Sequence changes in a minibinder against L-serine dehydratase

The target is the beta chain of L-serine dehydratase from Peptoniphilus asaccharolyticus.

Target sequence: MTDYSAFEVMGPIMVGPSSSHTAGACKIANVATSIVSNNYNQVEFQLHGSFAHTFKGHGTDRALVGGILGFEPDDDRIKTSFELAKQAGLNYIFTTTNLGDNYHPNSVKIVFSYPNGEEEYVIGSSIGGGAMKIVNINGIAIEFRGEYSTILLEYPEQRGVISYVSSLLTGSEYNIESLNTKKNKLTNIVTLTVEIDKPLTESLKSAILGVERFTTAKYVEV

Starting binder sequence: LEELMEYIAELLEKDPDEAFELMDALYDIVEEEGDEELKEAYMELGDKFDEFMERRWEERQRRRQ

Predicted structure:
């Protein structure tokens, strides 16, 4: 065997860190772990559309697992994510799904299962050039592109929520880049999404995310 | 195997369901037996599938506006 062994020929180039299928997928999984509660014991990747058919050839499966493990998209360890996940005790499953025609063809639904039997899920899309977006958290529609830190709140319809949140943010010299509300008329639950120009301070996290008036409080930091 | 990949790429516009089935069937052979050049060709085939699917998805979004 020559000094140009199989290791040199078969090196890390099998899973490119800059591929839109690897970088985007890794980012989706990484962001998803920052959204959901800790201590999940299983992750199921439900692959939609083109992802369902192309993920093995592009190493999307390894990128998704690597993202769950906390790796950045350019991390060389992504190529060995399956072995590293086994060593970390991470249980993972790949399945296929049909999320519907409105979802980008390179979408994945990542389902986190907990020892108490509860589940959380995040749906993300890889939109080209290594870019991604989060489009759903636990059934709540969102659009997180990685541009702005984003607050997602659900609450029973009530007065004063927008003024409370916006006053805290503007009083702390935040710029509100966008603010959207949507009411579910069947449940009277309001969804409030706020994009901000910089990360929340710890005091603002407590004041906004840690209050009982919100039945859901999620925060995605850029 | 490269000639089969070219056939699959051409089939994609005419019969995408069959093209997907053939691409899926080819994966294990390429992964287990393919050299680096063949693995790269398979990845490029996947890129063509992504472009096809994204184009169709974009067309559907335009029709809904």
């Amino acid at each position: 065997m020559t000094d140009y062994s199989a290791f040199e020929v078969m090196g890390p180039i099998m899973v490119g860190p800059s591929s839109s299928h690897t970088a985007g997928a890794c980012k989706i999984a990484n962001v998803a772990t920052s959204i959901v509660s800790n201590n999940y014991n299983q992750v199921e990747f439900q692959l939609h559309g083109s992802f369902a058919h192309t993920f093995k050839g592009h190493g999307t499966d390894r990128a998704l697992v690597g993202g769950i493990l906390g790796f950045e998209p350019d991390d060389d360890r992504i190529k060995t994510s399956f072995e590293l996940a086994k060593q970390a005790g991470l249980n993972y499953i790949f399945t296929t799904t049909n999320l519907g025609d409105n979802y980008h063809p390179n979408s994945v639904k990542i389902v986190f299962s907990y020892p108490n039997g509860e589940e959380e899920y995040v749906i993300g899309s890889s939109i080209g050039g290594g870019a991604m977006k989060i489009v759903n958290i636990n059934g709540i529609a969102i659009e997180f592109r990685g541009e702005y830190s984003t607050i997602l709140l659900e609450y029973p319809e009530q007065r004063g929520v927008i003024s409370y949140v916006s006053s805290l943010l503007t009083g702390s010299e935040y710029n509100i880049e966008s603010l959207n509300t949507k009411k579910n008329k069947l449940t009277n639950i309001v969804t409030l999404t706020v994009e901000i120009d910089k990360p929340l301070t710890e005091s603002l996290k407590s004041a906004i995310l840690g209050v009982e008036r919100f039945t859901t409080a999620k925060y995605v930091e850029v | 195997l490269e000639e089969l990949m070219e056939y699959i790429a051409e089939l994609l516009e005419k019969d995408p369901d069959e093209a997907f089935e053939l691409m899926d069937a080819l994966y294990d052979i390429v992964e287990e037996e393919g050299d680096e050049e063949l693995k790269e060709a398979y990845m490029e085939l996947g890129d063509k599938f992504d472009e096809f699917m994204e184009r169709r998805w974009e067309e559907r979004q335009r029709r809904r506006q």

All structures and effects on binding described here are computed, not measured.

1. F20H is predicted to impair binding relative to the starting baseline. F20, in the binder's second helix, rests against target H53. Histidine is smaller and more polar and may be a poorer partner for that ring, but the design cannot be placed reliably on the target, so this explanation is tentative. F20 is retained.

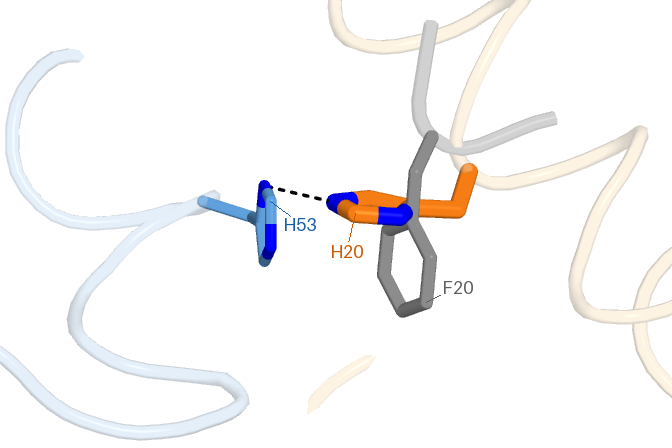
F20H beside target H53, with the old side chain in gray, the new one in orange and the target in blue. Only one of the repeated predictions is pictured each time, with dashes for its possible hydrogen bonds; some don't hold up in repeat predictions, and the text doesn't count them.

2. K39V+Q61V leaves predicted binding about the same. Both positions lie in the binder's third helix. K39 only grazes target M10 and M14, whereas V39 sits against the nonpolar target residues A6, F7 and M10. V61 gives up the hydrogen bond from Q61 to the target's D101 backbone, and binder D24 and D50 lose theirs to target H53 and H21, respectively. The gains and losses may cancel, and neither change is kept.

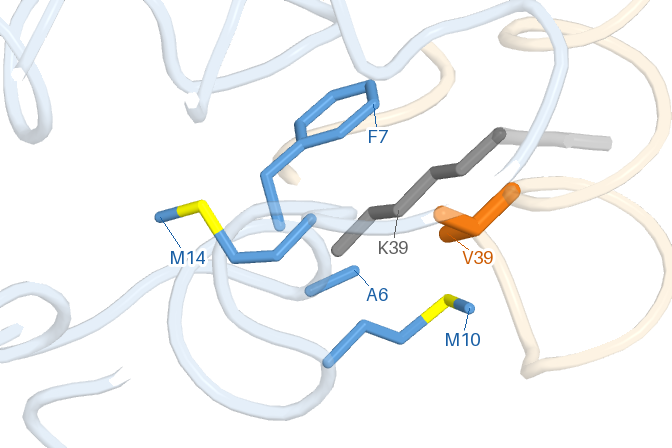
K39V with target A6, F7, M10 and M14.

3. M43V is predicted to improve binding slightly. In the third helix, valine still lies against target H58, although the backbone hydrogen bond to that residue disappears, as does the bond between binder D50 and target H21. These contacts do not explain the gain, but a compact nonpolar side chain appears sufficient here. V43 enters the baseline.

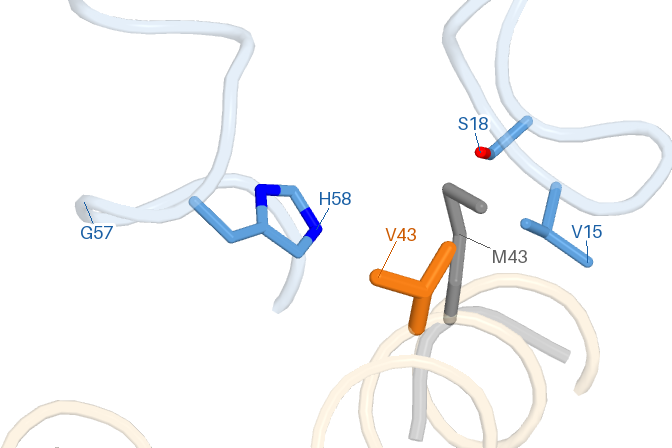
M43V with target V15, S18, G57 and H58.

4. M23Y makes little difference to predicted binding. Tyrosine at this second-helix position contacts target H53 and T54, just as methionine does. Elsewhere, binder D50 recovers its hydrogen bond to target H21, and binder K39 and R60 meet target M10 and D101, with no evident net benefit. The baseline keeps M23.

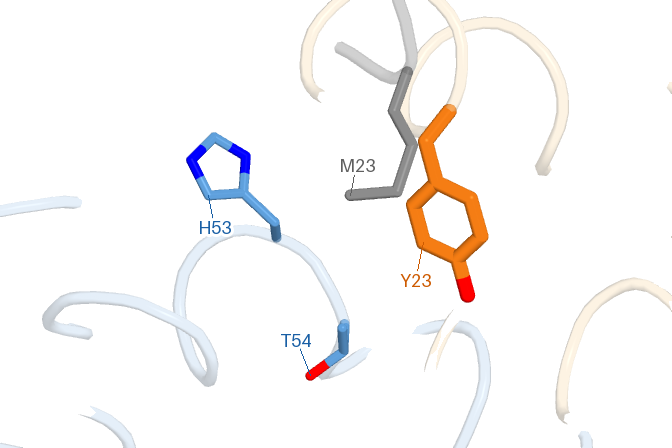
M23Y with target H53 and T54.

5. The W57R design is predicted to bind far more weakly. W57, in the third helix, lies across target Y103, H104 and P105 and hydrogen bonds to the backbone of that loop. With arginine, no dependable binding arrangement emerges. A flexible, charged side chain probably cannot replace the indole, which combines a broad, rigid surface with a hydrogen-bond donor. W57 stays.

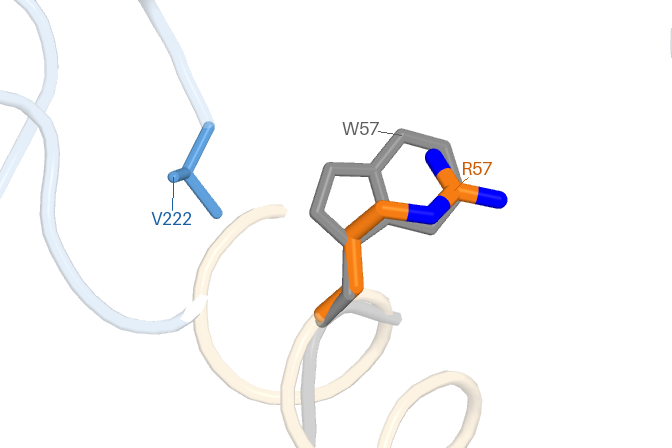
W57R, with the old binder overlaid on the new pose and target V222 drawn.

6. R60K is predicted to impair binding slightly. R60, late in the third helix, only brushes target D101, and lysine makes no lasting contact. Binder F20 gains contact with target S50, and binder K39 with target P12 and V15. Arginine's longer reach toward the acidic residue may matter, but so marginal a contact is a weak explanation. The change is dropped.

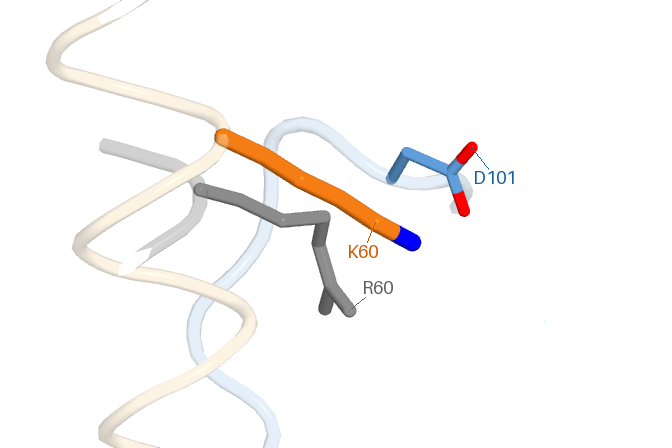
R60K with target D101.

7. The K39F+D50E design is predicted to bind more tightly. F39 merely skims target G57, replacing a lysine with no stable contact. In the middle of the third helix, D50 hydrogen bonds to target S50 and T54; E50 instead bonds to target T54 and H58 and also fits against target H21, S50 and N106. The extra methylene plausibly carries the carboxylate further into this polar site, although this design alone cannot separate the two changes. Both join the baseline.

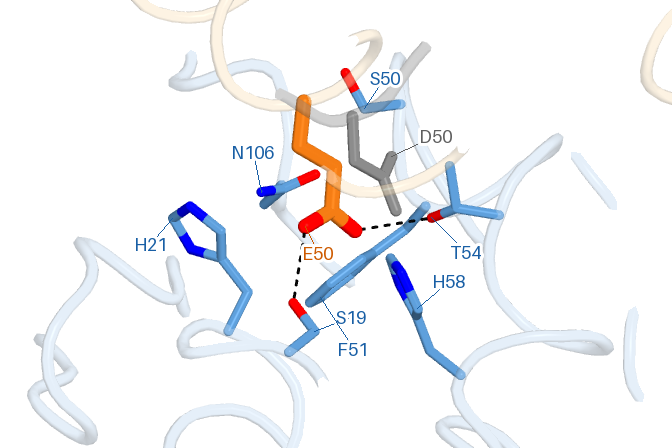
D50E with target H21, S50, T54, H58 and N106.

8. D47S+E50L is predicted to impair binding severely. In the baseline, both third-helix carboxylates hydrogen bond to target H58, and E50 also bonds to target T54. The altered binder has no trustworthy placement. Serine may be too short to reach, and leucine's side chain cannot hydrogen bond, but their shares of the loss are unknown. D47 and E50 remain.

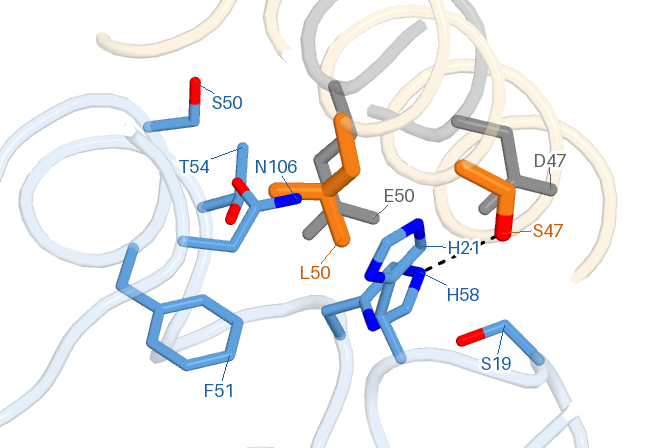
D47S+E50L with target H21, S50, T54, H58 and N106.

9. With F39M+G46S, the binder is predicted to bind more weakly. M39 loses the faint contact with target G57. G46, in the third helix, scarcely reaches target T54 and H58, whereas serine presses on the former and hydrogen bonds to the latter. Despite new contacts elsewhere, binder M23 and Y42 part from target T54 and G57, and binder V43 loses a backbone hydrogen bond to target H58 that this baseline makes. A side chain at position 46 may displace its neighbours, though that change is not isolated. Neither is kept.

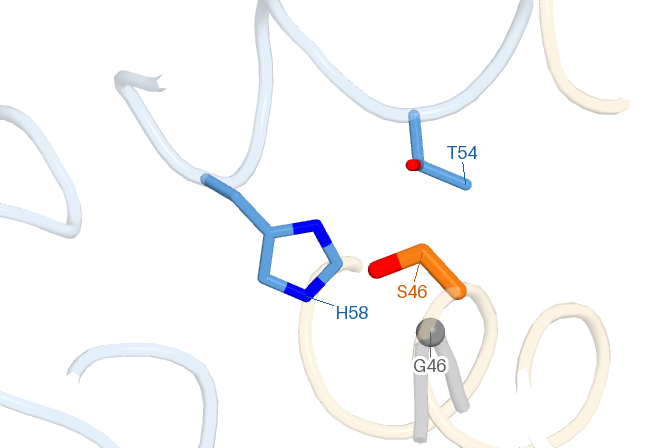
G46S with target T54 and H58.

10. Q61N is predicted to impair binding. Near the end of the third helix, Q61 lightly touches target D101 and N102, while the shorter asparagine holds no contact. Binder Y27 and E31 gain contacts near the target's amino terminus. The contacts do not clearly account for the decline, and the baseline keeps Q61.

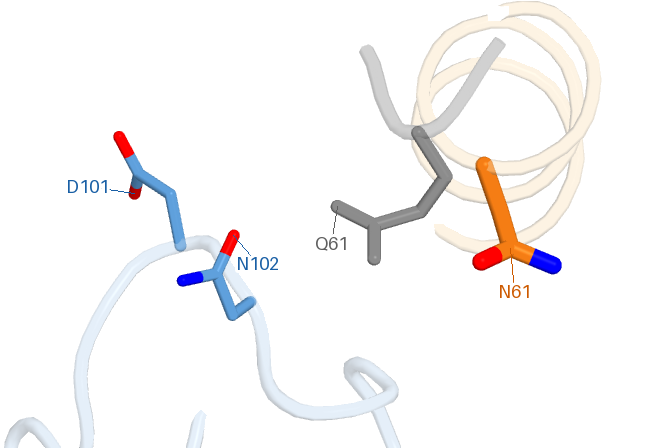
Q61N with target D101 and N102.

11. M23Y, made on the baseline that now carries F39 and E50, is predicted to improve binding. Here methionine contacts only target T54, whereas tyrosine spans target H53 and T54, and binder V43 gains contact with target G57. In design 4, methionine already reached both residues, which may be why the larger ring added nothing there. Y23 is carried forward.

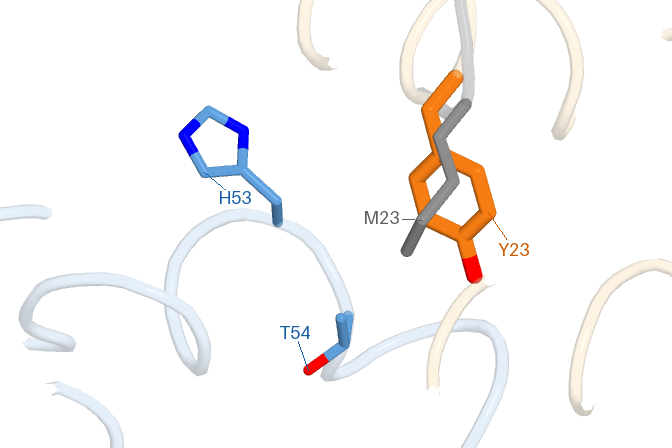
M23Y with target H53 and T54.

12. Predicted binding is essentially unchanged by F39K. In the current baseline, F39 lies against target I13 and G57; the restored lysine has no persistent partner, and binder V43 separates from target G57. These contacts therefore seem dispensable, which points to D50E as the likelier source of the gain in design 7. The baseline retains F39.

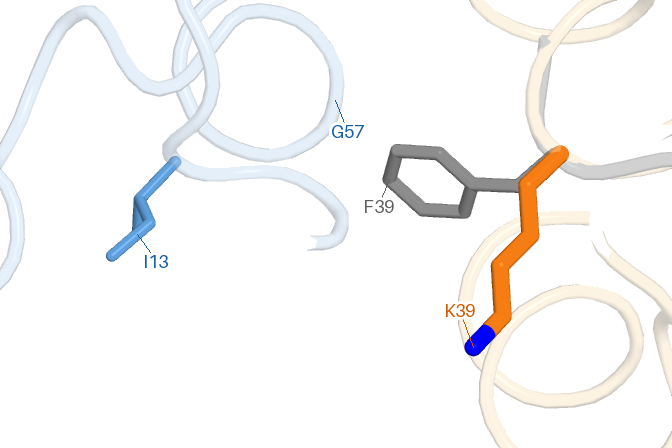
F39K with target I13 and G57.

13. The F20L+Q61N design is predicted to bind about as tightly as the baseline. Leucine preserves the contact with target H53, and N61, like Q61, only grazes target D101 and N102. Binder E31 replaces F39 against target I13 but also approaches the like-charged target E8. Since Q61N alone was unfavorable in design 10, either L20 offsets it or the newer baseline tolerates it. Neither change is adopted.

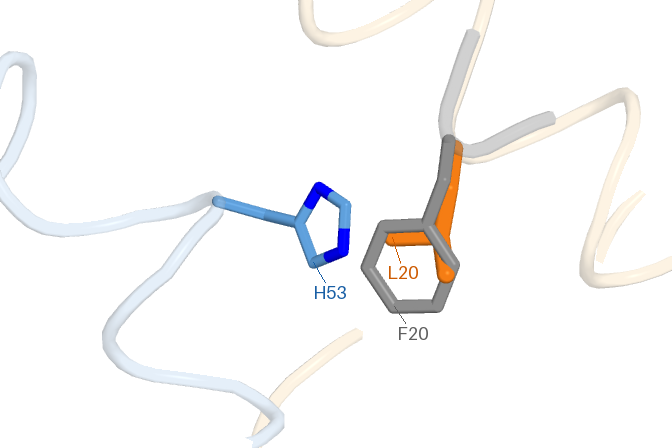
F20L with target H53.

14. Y27Q+E36I is predicted to impair binding. Glutamine at second-helix position 27 still touches target K56. In the third helix, I36 meets target V9, where glutamate had no regular partner. Binder F39 shifts from target I13 to target V9, M10 and M14, and binder V43 leaves target G57. Losing the aromatic surface beside the target lysine may outweigh the added nonpolar contacts, but either change could be responsible. Both are discarded.

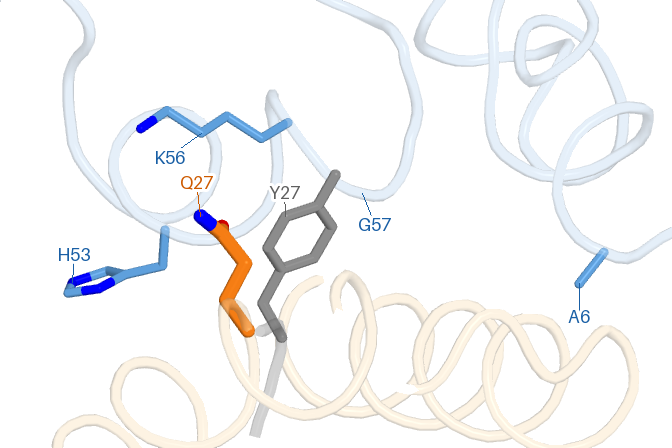
Y27Q with target A6, H53, K56 and G57.

The best design overall is design 11, which carries M23Y+K39F+M43V+D50E. It is predicted to bind far more tightly than the starting binder, and its interface is modelled with moderate confidence.

Final binder sequence: LEELMEYIAELLEKDPDEAFELYDALYDIVEEEGDEELFEAYVELGDKFEEFMERRWEERQRRRQ

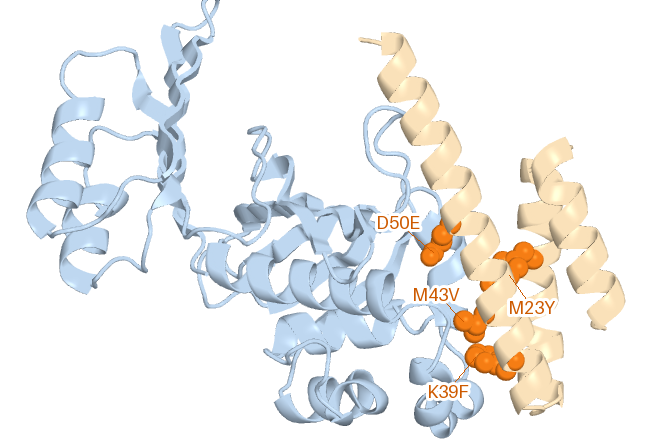
The final complex, with the target in pale blue, the binder in pale orange and the side chains that differ from the start as orange spheres.

The predictions favor a binder whose second and third helices cover target H53 to H58 and the loop from target N102 to P105. At the loop, they favor tryptophan at binder position 57, supported by hydrogen bonds from binder E54 and R64. At target T54 and H58, they favor acidic hydrogen-bond acceptors, with glutamate at position 50 and aspartate at 47, beside a compact valine at 43 and possibly glycine at 46. Along target H53, T54 and K56, they favor phenylalanine or perhaps leucine at position 20, tyrosine at 23 in the final background, and probably tyrosine at 27. Position 39 accepts either phenylalanine or lysine.

The predictions argue most strongly against W57R and against removing the carboxylates at 47 and 50 together. They also disfavor histidine at 20 and, less firmly, shorter side chains at 60 and 61. Added contacts with target T2 to M10 accompany no predicted improvement.